Designing an antibody Fv against a Lacal_2735 family protein

The target is a Lacal_2735 family protein from Mesonia: MYLNIKVMQSWKNNKDKIDSLRKKYTKLMKRAYEVAPKNKSKSDDLNHQARLILQELKRTELNFLH

The starting Fv, numbered sequentially along each chain, is: VH: EVQLVESGGGLVQPGRSLRLSCTASGFTFSSYWMDWVRQAPGKGLEWVAEITSFPYFAHTEYAESVKGRFTISRDDSKSIVYLQMNSLRTEDTALYYCTRSPGLFFFPAANLGMEVWGKGTTVTVSS VL: DIQMTQSPSSVSASVGDRVTITCRASQSIGSIVNWYQQKPGKAPKLLIYKASNLQSGVPSRFSGSGSGTDFTLTISSLQPEDFASYFCQQIIGLTITFGGGTKVEME

Predicted structure:
Amino acid sequence: MYLNIKVMQSWKNNKDKIDSLRKKYTKLMKRAYEVAPKNKSKSDDLNHQARLILQELKRTELNFLH
Amino acid sequence: EVQLVESGGGLVQPGRSLRLSCTASGFTFSSYWMDWVRQAPGKGLEWVAEITSFPYFAHTEYAESVKGRFTISRDDSKSIVYLQMNSLRTEDTALYYCTRSPGLFFFPAANLGMEVWGKGTTVTVSS
Amino acid sequence: DIQMTQSPSSVSASVGDRVTITCRASQSIGSIVNWYQQKPGKAPKLLIYKASNLQSGVPSRFSGSGSGTDFTLTISSLQPEDFASYFCQQIIGLTITFGGGTKVEME
Repeated sequence: MYLNIKVMQSWKNNKDKIDSLRKKYTKLMKRAYEVAPKNKSKSDDLNHQARLILQELKRTELNFLH
Repeated sequence: EVQLVESGGGLVQPGRSLRLSCTASGFTFSSYWMDWVRQAPGKGLEWVAEITSFPYFAHTEYAESVKGRFTISRDDSKSIVYLQMNSLRTEDTALYYCTRSPGLFFFPAANLGMEVWGKGTTVTVSS
Repeated sequence: DIQMTQSPSSVSASVGDRVTITCRASQSIGSIVNWYQQKPGKAPKLLIYKASNLQSGVPSRFSGSGSGTDFTLTISSLQPEDFASYFCQQIIGLTITFGGGTKVEME
């Protein structure tokens, strides 16, 4: 029972992390898209930030959910 | 039937360009990440590029050996992935495979591998 | 980029032999290693995903193990159809890399 509770809490924590990172990634990509015709430099910076989030998403999802 | 069919290979001189196409069928193309993997004659597998299916802008990644010269793109309405290859070098001579990746964030796959491959299209860069 | 060092580059073996192929990652990749079989003139075929999971339709004589940086593919009793090249692959990074390959050939 104790081991199962710790495992269940770890799954919830990682799922919450993935959900949060997905929301952050989506917001950055949307902002980069919207700002691109007005300020390419800002759009590129937002895409760079999104790439870092994508790496963390990929690492977290592959190690935990699969 | 799930299929990937590559086309557009050929013999070209160094410095020239080619565009490869990969036509997909039998699955929901817009839900999957797509990759190009190449294999020089008698050599191993080398990953070349990947394009995601994420919203707004598809994210692209490239092997260092092709970055700045190659561009991966997709047309979801036609179910085609492209590889635009510019400034070709003799080292780019290879059989080019199109392959389907699982699209991690939208479809939890039963596996994490490249399960579906085309037969490849041959690119020969020679003077 | 994450490098995958595969060994041996080739092995000569007979039907019935136990064959072990190794891959070492340049940094820890958890258990996120795939293995592929490739026969001459054919596209690669996925054998094992996540270090130890057999792809559907792959014979049980194939097995995989490892985590962190060191991974193995084992063929417990080599069959005639197993003479082929084998490749490991990491997909944990945004860039993907294959091992250099191992050719398993008839002694």

The complexes described here are computer models, so every binding outcome drawn from them is a prediction, not a measurement.

What happens with VL G93P, which puts a proline in CDR-L3? Predicted affinity falls, and the starting Fv remains the working design. VL Gly93 makes a backbone hydrogen bond to target Lys58, whereas the proline variant cannot be placed reliably on the target. Proline restricts the backbone and has no amide hydrogen, and either feature could upset this loop.

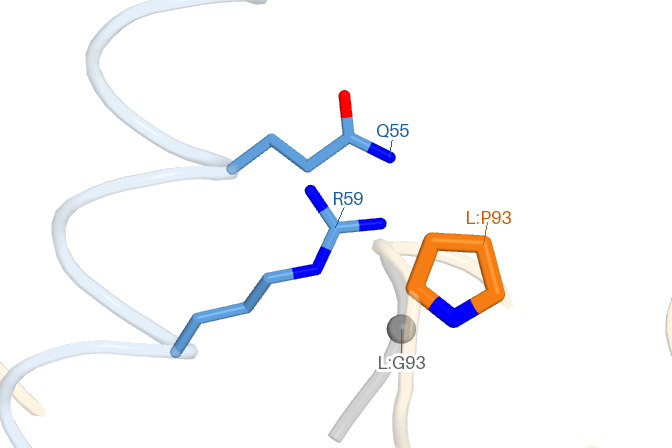
VL G93P near target Gln55 and Arg59, with the old residue in gray, the new in orange and the target's residues in blue. Only one of the repeated predictions is pictured each time, with dashes for its possible hydrogen bonds; the description keeps to bonds found in a majority of the models.

How does the Fv respond to VH L104G/F106L together with VL L94F? It is predicted to bind worse, so the set is dropped. In CDR-H3, VH Leu104 lies against target Lys58 and Leu62, while VH Phe106 only grazes target Arg22. VL Leu94 rests on target Arg51, Leu54 and Gln55. The variant has no dependable binding geometry. Lost leucine packing is a plausible cause, but this step cannot single out one replacement.

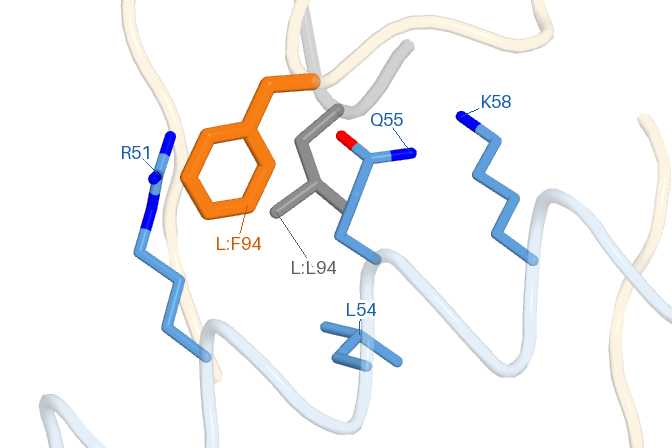
VL L94F, with the variant laid onto the earlier pose, beside target Arg51, Leu54, Gln55 and Lys58.

What does VL I92M do in CDR-L3? Predicted binding hardly changes, and isoleucine stays. VL Ile92 touches target Arg59 and Leu62 and makes a backbone hydrogen bond to target Gln55. Methionine keeps only the Arg59 contact, which suggests that the others contribute little from this position.

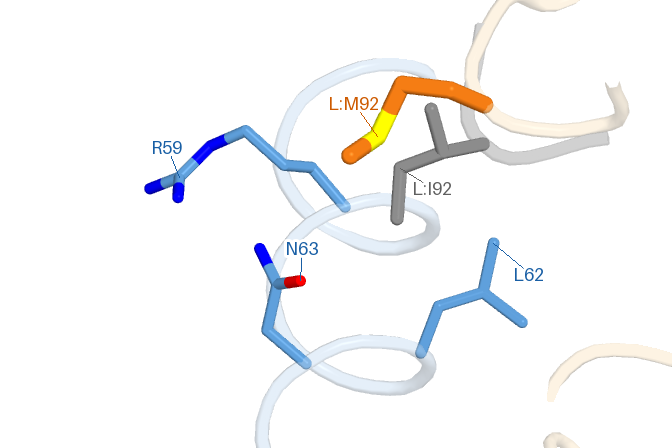
VL I92M beside target Arg59, Leu62 and Asn63.

And if VL L94I exchanges a leucine for its isomer? Predicted affinity falls sharply, and leucine is retained. Besides its packing, VL Leu94 makes a backbone hydrogen bond to target Gln55; with isoleucine, no convincing complex emerges. The two side chains match in size and are both hydrophobic, so shape is the likely issue: isoleucine branches closer to the backbone, where it may crowd the loop.

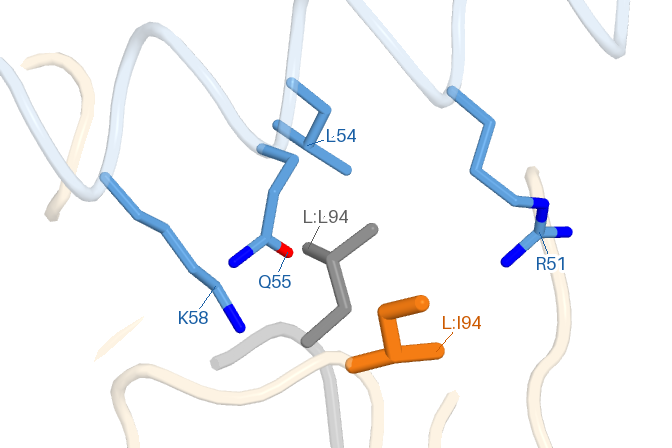
VL L94I with target Arg51, Leu54, Gln55 and Lys58.

What follows from VL G30E, which adds a negative charge to CDR-L1? The Fv is predicted to bind better, and it becomes the working design. Glycine has no lasting contact, but glutamate lies along target Arg59, forms a salt bridge with it and hydrogen-bonds to target Asn63. Elsewhere, VL Lys50 gains hydrogen bonds to the backbone of target Leu62 and Asn63, and VH Trp33 meets target Lys58, while VL Ile92 leaves target Leu62. The benefit may come from the charge pairing, the wider adjustment or both.

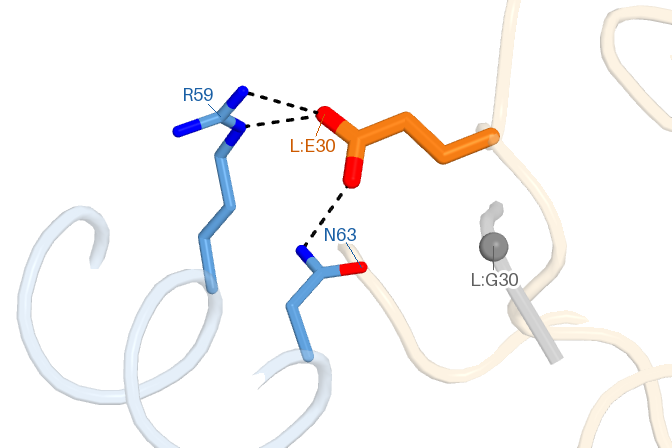
VL G30E beside target Arg59 and Asn63.

How does threonine fare in CDR-L3, as VL G93T? Predicted affinity rises, and the replacement is carried forward. Threonine preserves the backbone hydrogen bond to target Lys58 and adds packing against target Gln55, while neighboring VL Leu94 now reaches Lys58 too. Unlike proline, it seems to supply a side chain without disturbing the backbone's role.

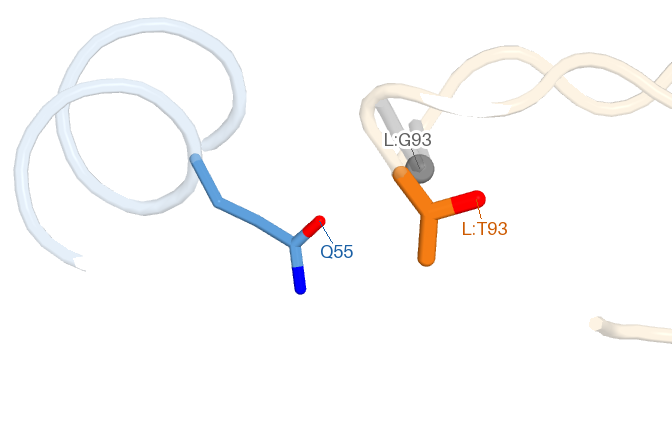
VL G93T beside target Gln55.

What comes of making CDR-H3 more polar with VH F106N? The replacement is predicted to be tolerated, with no gain, and is not adopted. Phenylalanine by now only brushes target Glu61, and asparagine has no stable partner on the target. A salt bridge appears between VH Glu50 and target Lys58 without evident benefit. The position seems peripheral.

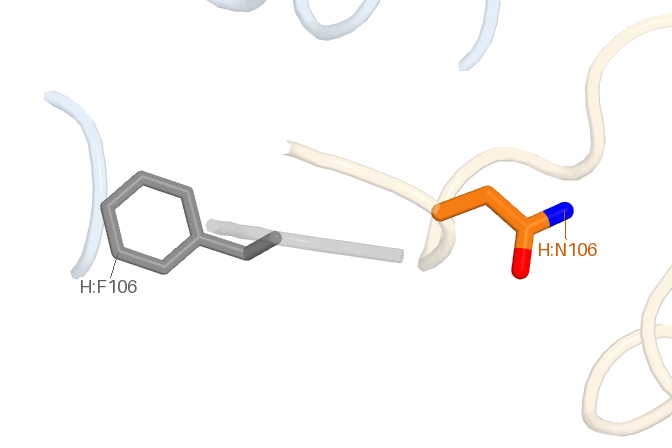
VH F106N, with the old binder laid onto the new pose and no target residue close enough to draw.

What about VL V33L in CDR-L1? Predicted affinity holds level, so valine remains. Neither side chain makes sustained contact with the target, which probably explains why a slightly larger hydrophobic residue makes so little difference.

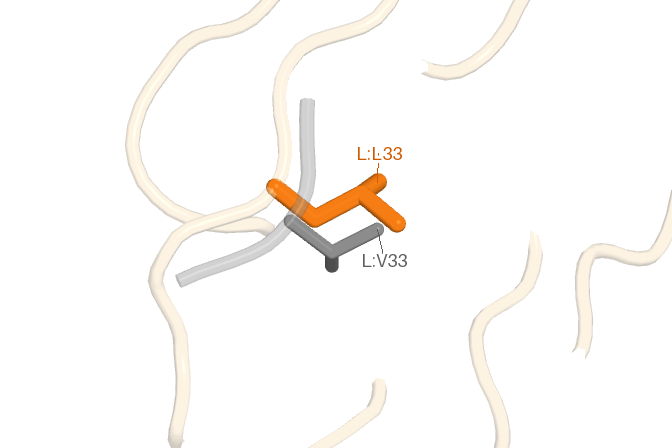
VL V33L, with no target residue near enough to show.

Where does VH F54K/F105G/E115D, spanning CDR-H2 and CDR-H3, take the design? The combination is predicted to be advantageous, and all three replacements enter the working design. At this stage VH positions 54 and 115 have no persistent target contact, before or after the change. VH Phe105 only skims target Glu61 and Leu65, whereas glycine makes a backbone hydrogen bond to that glutamate, and VH Tyr56 gains a hydrogen bond to it as well. Meanwhile VH Trp33 loses target Leu54, and VH Leu104 loses target Leu57. Removing a bulky ring may let the backbone approach the carboxylate, although the credit belongs to the set as a whole.

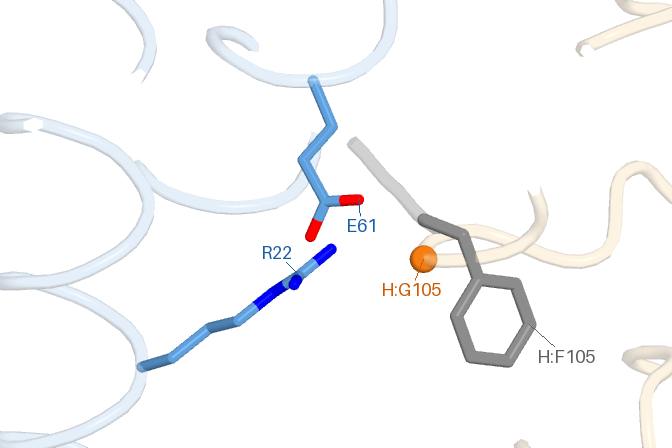
VH F105G with target Arg22 and Glu61.

What happens when VL L94D brings an acid into CDR-L3? The variant is predicted to bind far worse and is discarded. Aspartate forms a salt bridge with target Arg51 and both touches and hydrogen-bonds to target Gln55, but it gives up leucine's packing against target Arg51, Leu54 and Lys58. In VH, Trp33, Tyr56 and Leu112 also lose their respective contacts with target Lys58, Glu61 and Leu65. A new charge pair apparently cannot pay for uncovering a surface made of leucine and the hydrocarbon stems of long polar side chains.

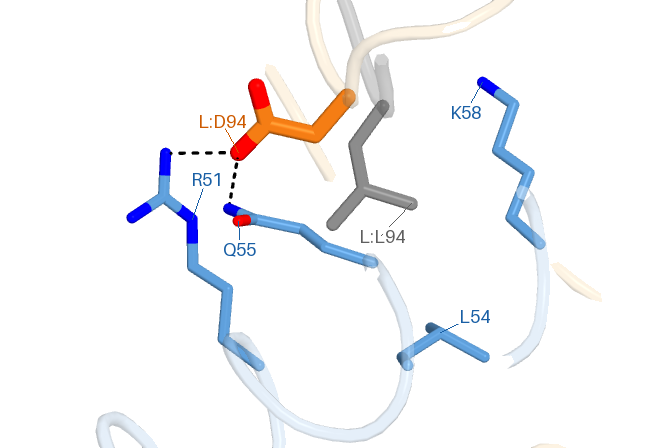
VL L94D among target Arg51, Leu54, Gln55 and Lys58.

How does the leucine-to-isoleucine exchange play out in CDR-H3, as VH L104I? Predicted binding is much the same, and leucine stays. Both residues cover target Lys58 and Glu61, with isoleucine trading target Leu62 for Leu57. Other contacts shift both ways: VH Phe57 picks up target Tyr33, for example, while VH Tyr56 loses its bond to target Glu61. This site appears more forgiving of shape than VL position 94.

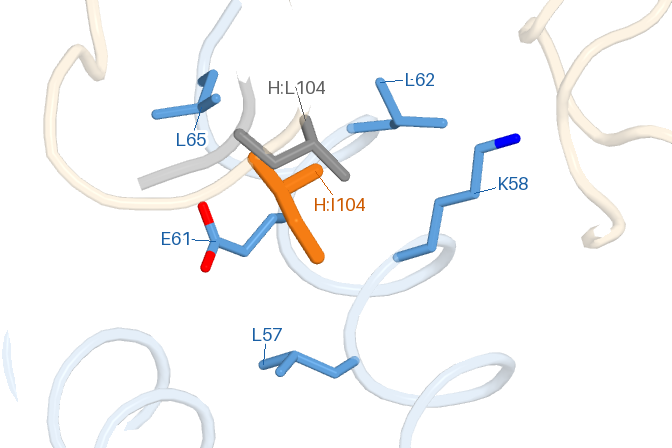
VH L104I with target Leu57, Lys58, Glu61, Leu62 and Leu65.

What if VL E30F swaps the CDR-L1 acid for an aromatic ring? Predicted affinity barely moves, and glutamate is kept. The salt bridge to target Arg59 and the hydrogen bond to target Asn63 give way to packing against both residues, with some reshuffling elsewhere. Either the ring compensates, or the polar contacts are worth less than they appear.

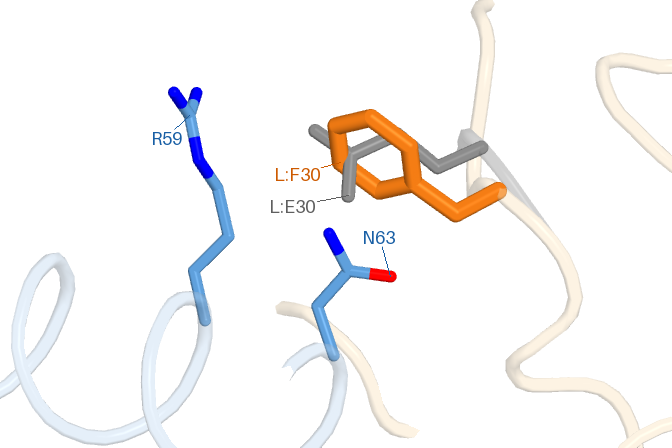
VL E30F beside target Arg59 and Asn63.

What, then, does removing that side chain with VL E30G do? The Fv is predicted to bind about as well, and the working design is unchanged. Glycine loses the contacts with target Arg59 and Asn63, so these seem dispensable here, despite the earlier gain from glutamate. New packing of VH Phe57 on target Tyr33 and VH Leu104 on target Leu57 might compensate, but VH Trp33 and Tyr56 lose contacts too, leaving the result only partly explained. A replacement's value may depend on what else has changed since it was made.

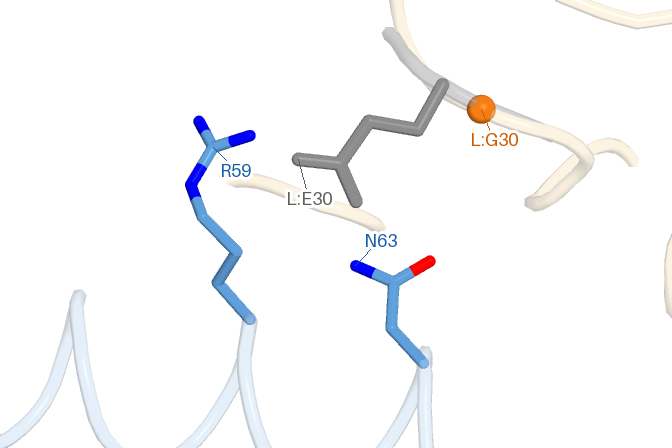
VL E30G beside target Arg59 and Asn63.

And how does the corresponding reversal in CDR-L3, VL T93G, turn out? It is predicted to be tolerated, though threonine remains in place. Glycine keeps the backbone hydrogen bond to target Lys58 but no longer packs against target Gln55, and VL Leu94 slips off Lys58. VL Ile92 gains a backbone hydrogen bond to target Gln55, which may help offset those losses.

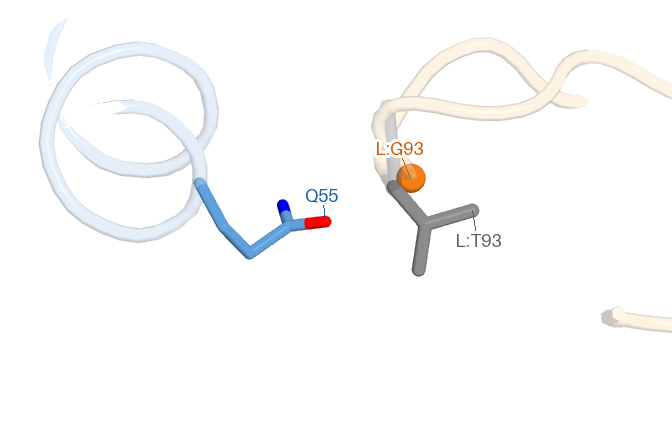
VL T93G next to target Gln55.

What does VL T93V, putting a methyl in place of the hydroxyl, reveal? Predicted affinity is essentially unchanged, and valine is not taken up. It reproduces threonine's packing on target Gln55 and its backbone bond to target Lys58. Since glycine, threonine and valine all keep that bond and only proline fares worse, the backbone probably matters more here than the side chain.

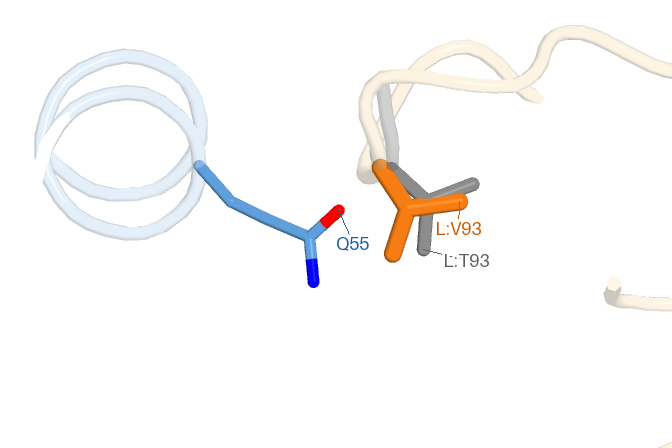
VL T93V next to target Gln55.

What is the effect of adding a hydroxyl in CDR-H3 with VH F107Y? The variant is predicted to bind about equally, so phenylalanine stays. Its glancing contact with target Phe64 and Leu65 becomes fuller packing with tyrosine. The contacts do not explain why this brings no benefit.

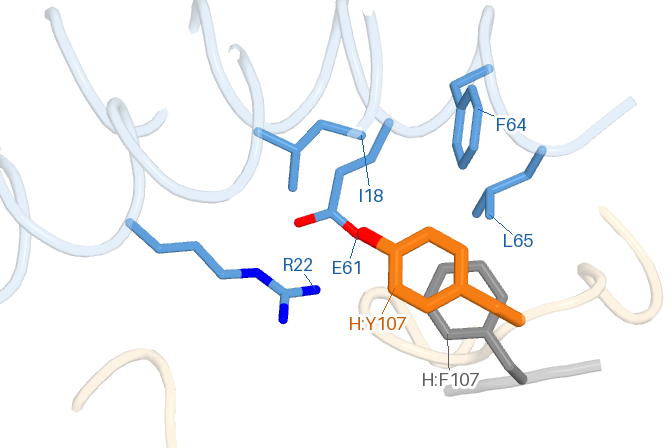
VH F107Y with target Ile18, Arg22, Glu61, Phe64 and Leu65.

How does CDR-H2 respond to VH Y56K? The replacement is predicted to be damaging, and tyrosine is retained. VH Tyr56 nestles against target Tyr25, Leu54 and Leu57, with a backbone hydrogen bond to Tyr25 and a hydrogen bond to target Glu61. Lysine holds none of these, and adjacent VH Phe57 loses target Tyr25 and Thr26 while gaining target Tyr33. The Glu61 bond also vanishes in several neutral steps, so lost aromatic packing is the likelier cause.

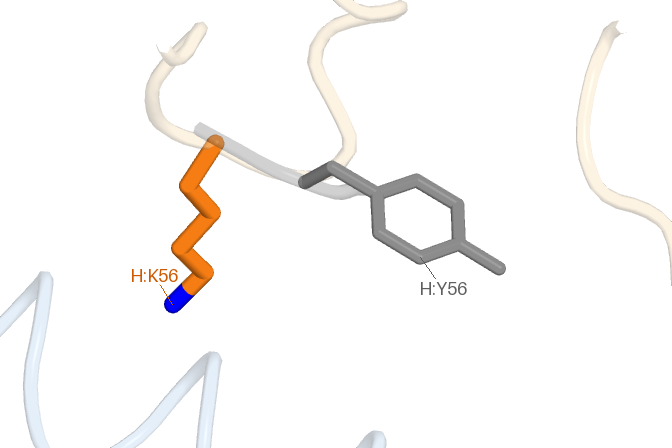
VH Y56K, with the old binder laid onto the new pose and no target residue within drawing range.

The best design overall carries VH F54K/F105G/E115D and VL G30E/G93T. Its interface is modeled with confidence, and it is predicted to bind far better than the starting Fv. Its sequence is: VH: EVQLVESGGGLVQPGRSLRLSCTASGFTFSSYWMDWVRQAPGKGLEWVAEITSKPYFAHTEYAESVKGRFTISRDDSKSIVYLQMNSLRTEDTALYYCTRSPGLGFFPAANLGMDVWGKGTTVTVSS VL: DIQMTQSPSSVSASVGDRVTITCRASQSIESIVNWYQQKPGKAPKLLIYKASNLQSGVPSRFSGSGSGTDFTLTISSLQPEDFASYFCQQIITLTITFGGGTKVEME

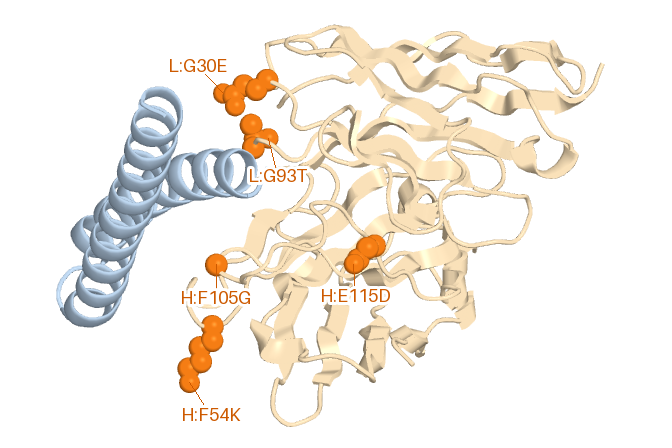
The whole final complex, with the target in pale blue, the binder in pale orange and side chains that differ from the start as orange spheres.

What does this target want from a binder? The predictions favor well-fitted hydrophobic cover along its helix from Arg51 to Leu65. The clearest preferences are leucine at VL 94, over target Arg51, Leu54, Gln55 and Lys58, and tyrosine at VH 56, bridging target Tyr25, Leu54 and Leu57. VH 104 accepts leucine or isoleucine. VH Trp33, Phe57, His59 and Leu112 and VL Ile32 and Ile91 extend the modeled packing, and VH Glu61 pairs with target Arg51, although no step tests these residues.

The predictions also favor backbones able to hydrogen-bond to the target: glycine, threonine or valine at VL 93 for target Lys58, and possibly glycine at VH 105 for target Glu61, a replacement seen only in combination. VL 30 is permissive in the final design, where glutamate, phenylalanine and glycine perform alike. The choices to avoid, by these predictions, are proline at VL 93, lysine at VH 56, and isoleucine or aspartate at VL 94, even where the change looks conservative or offers a salt bridge.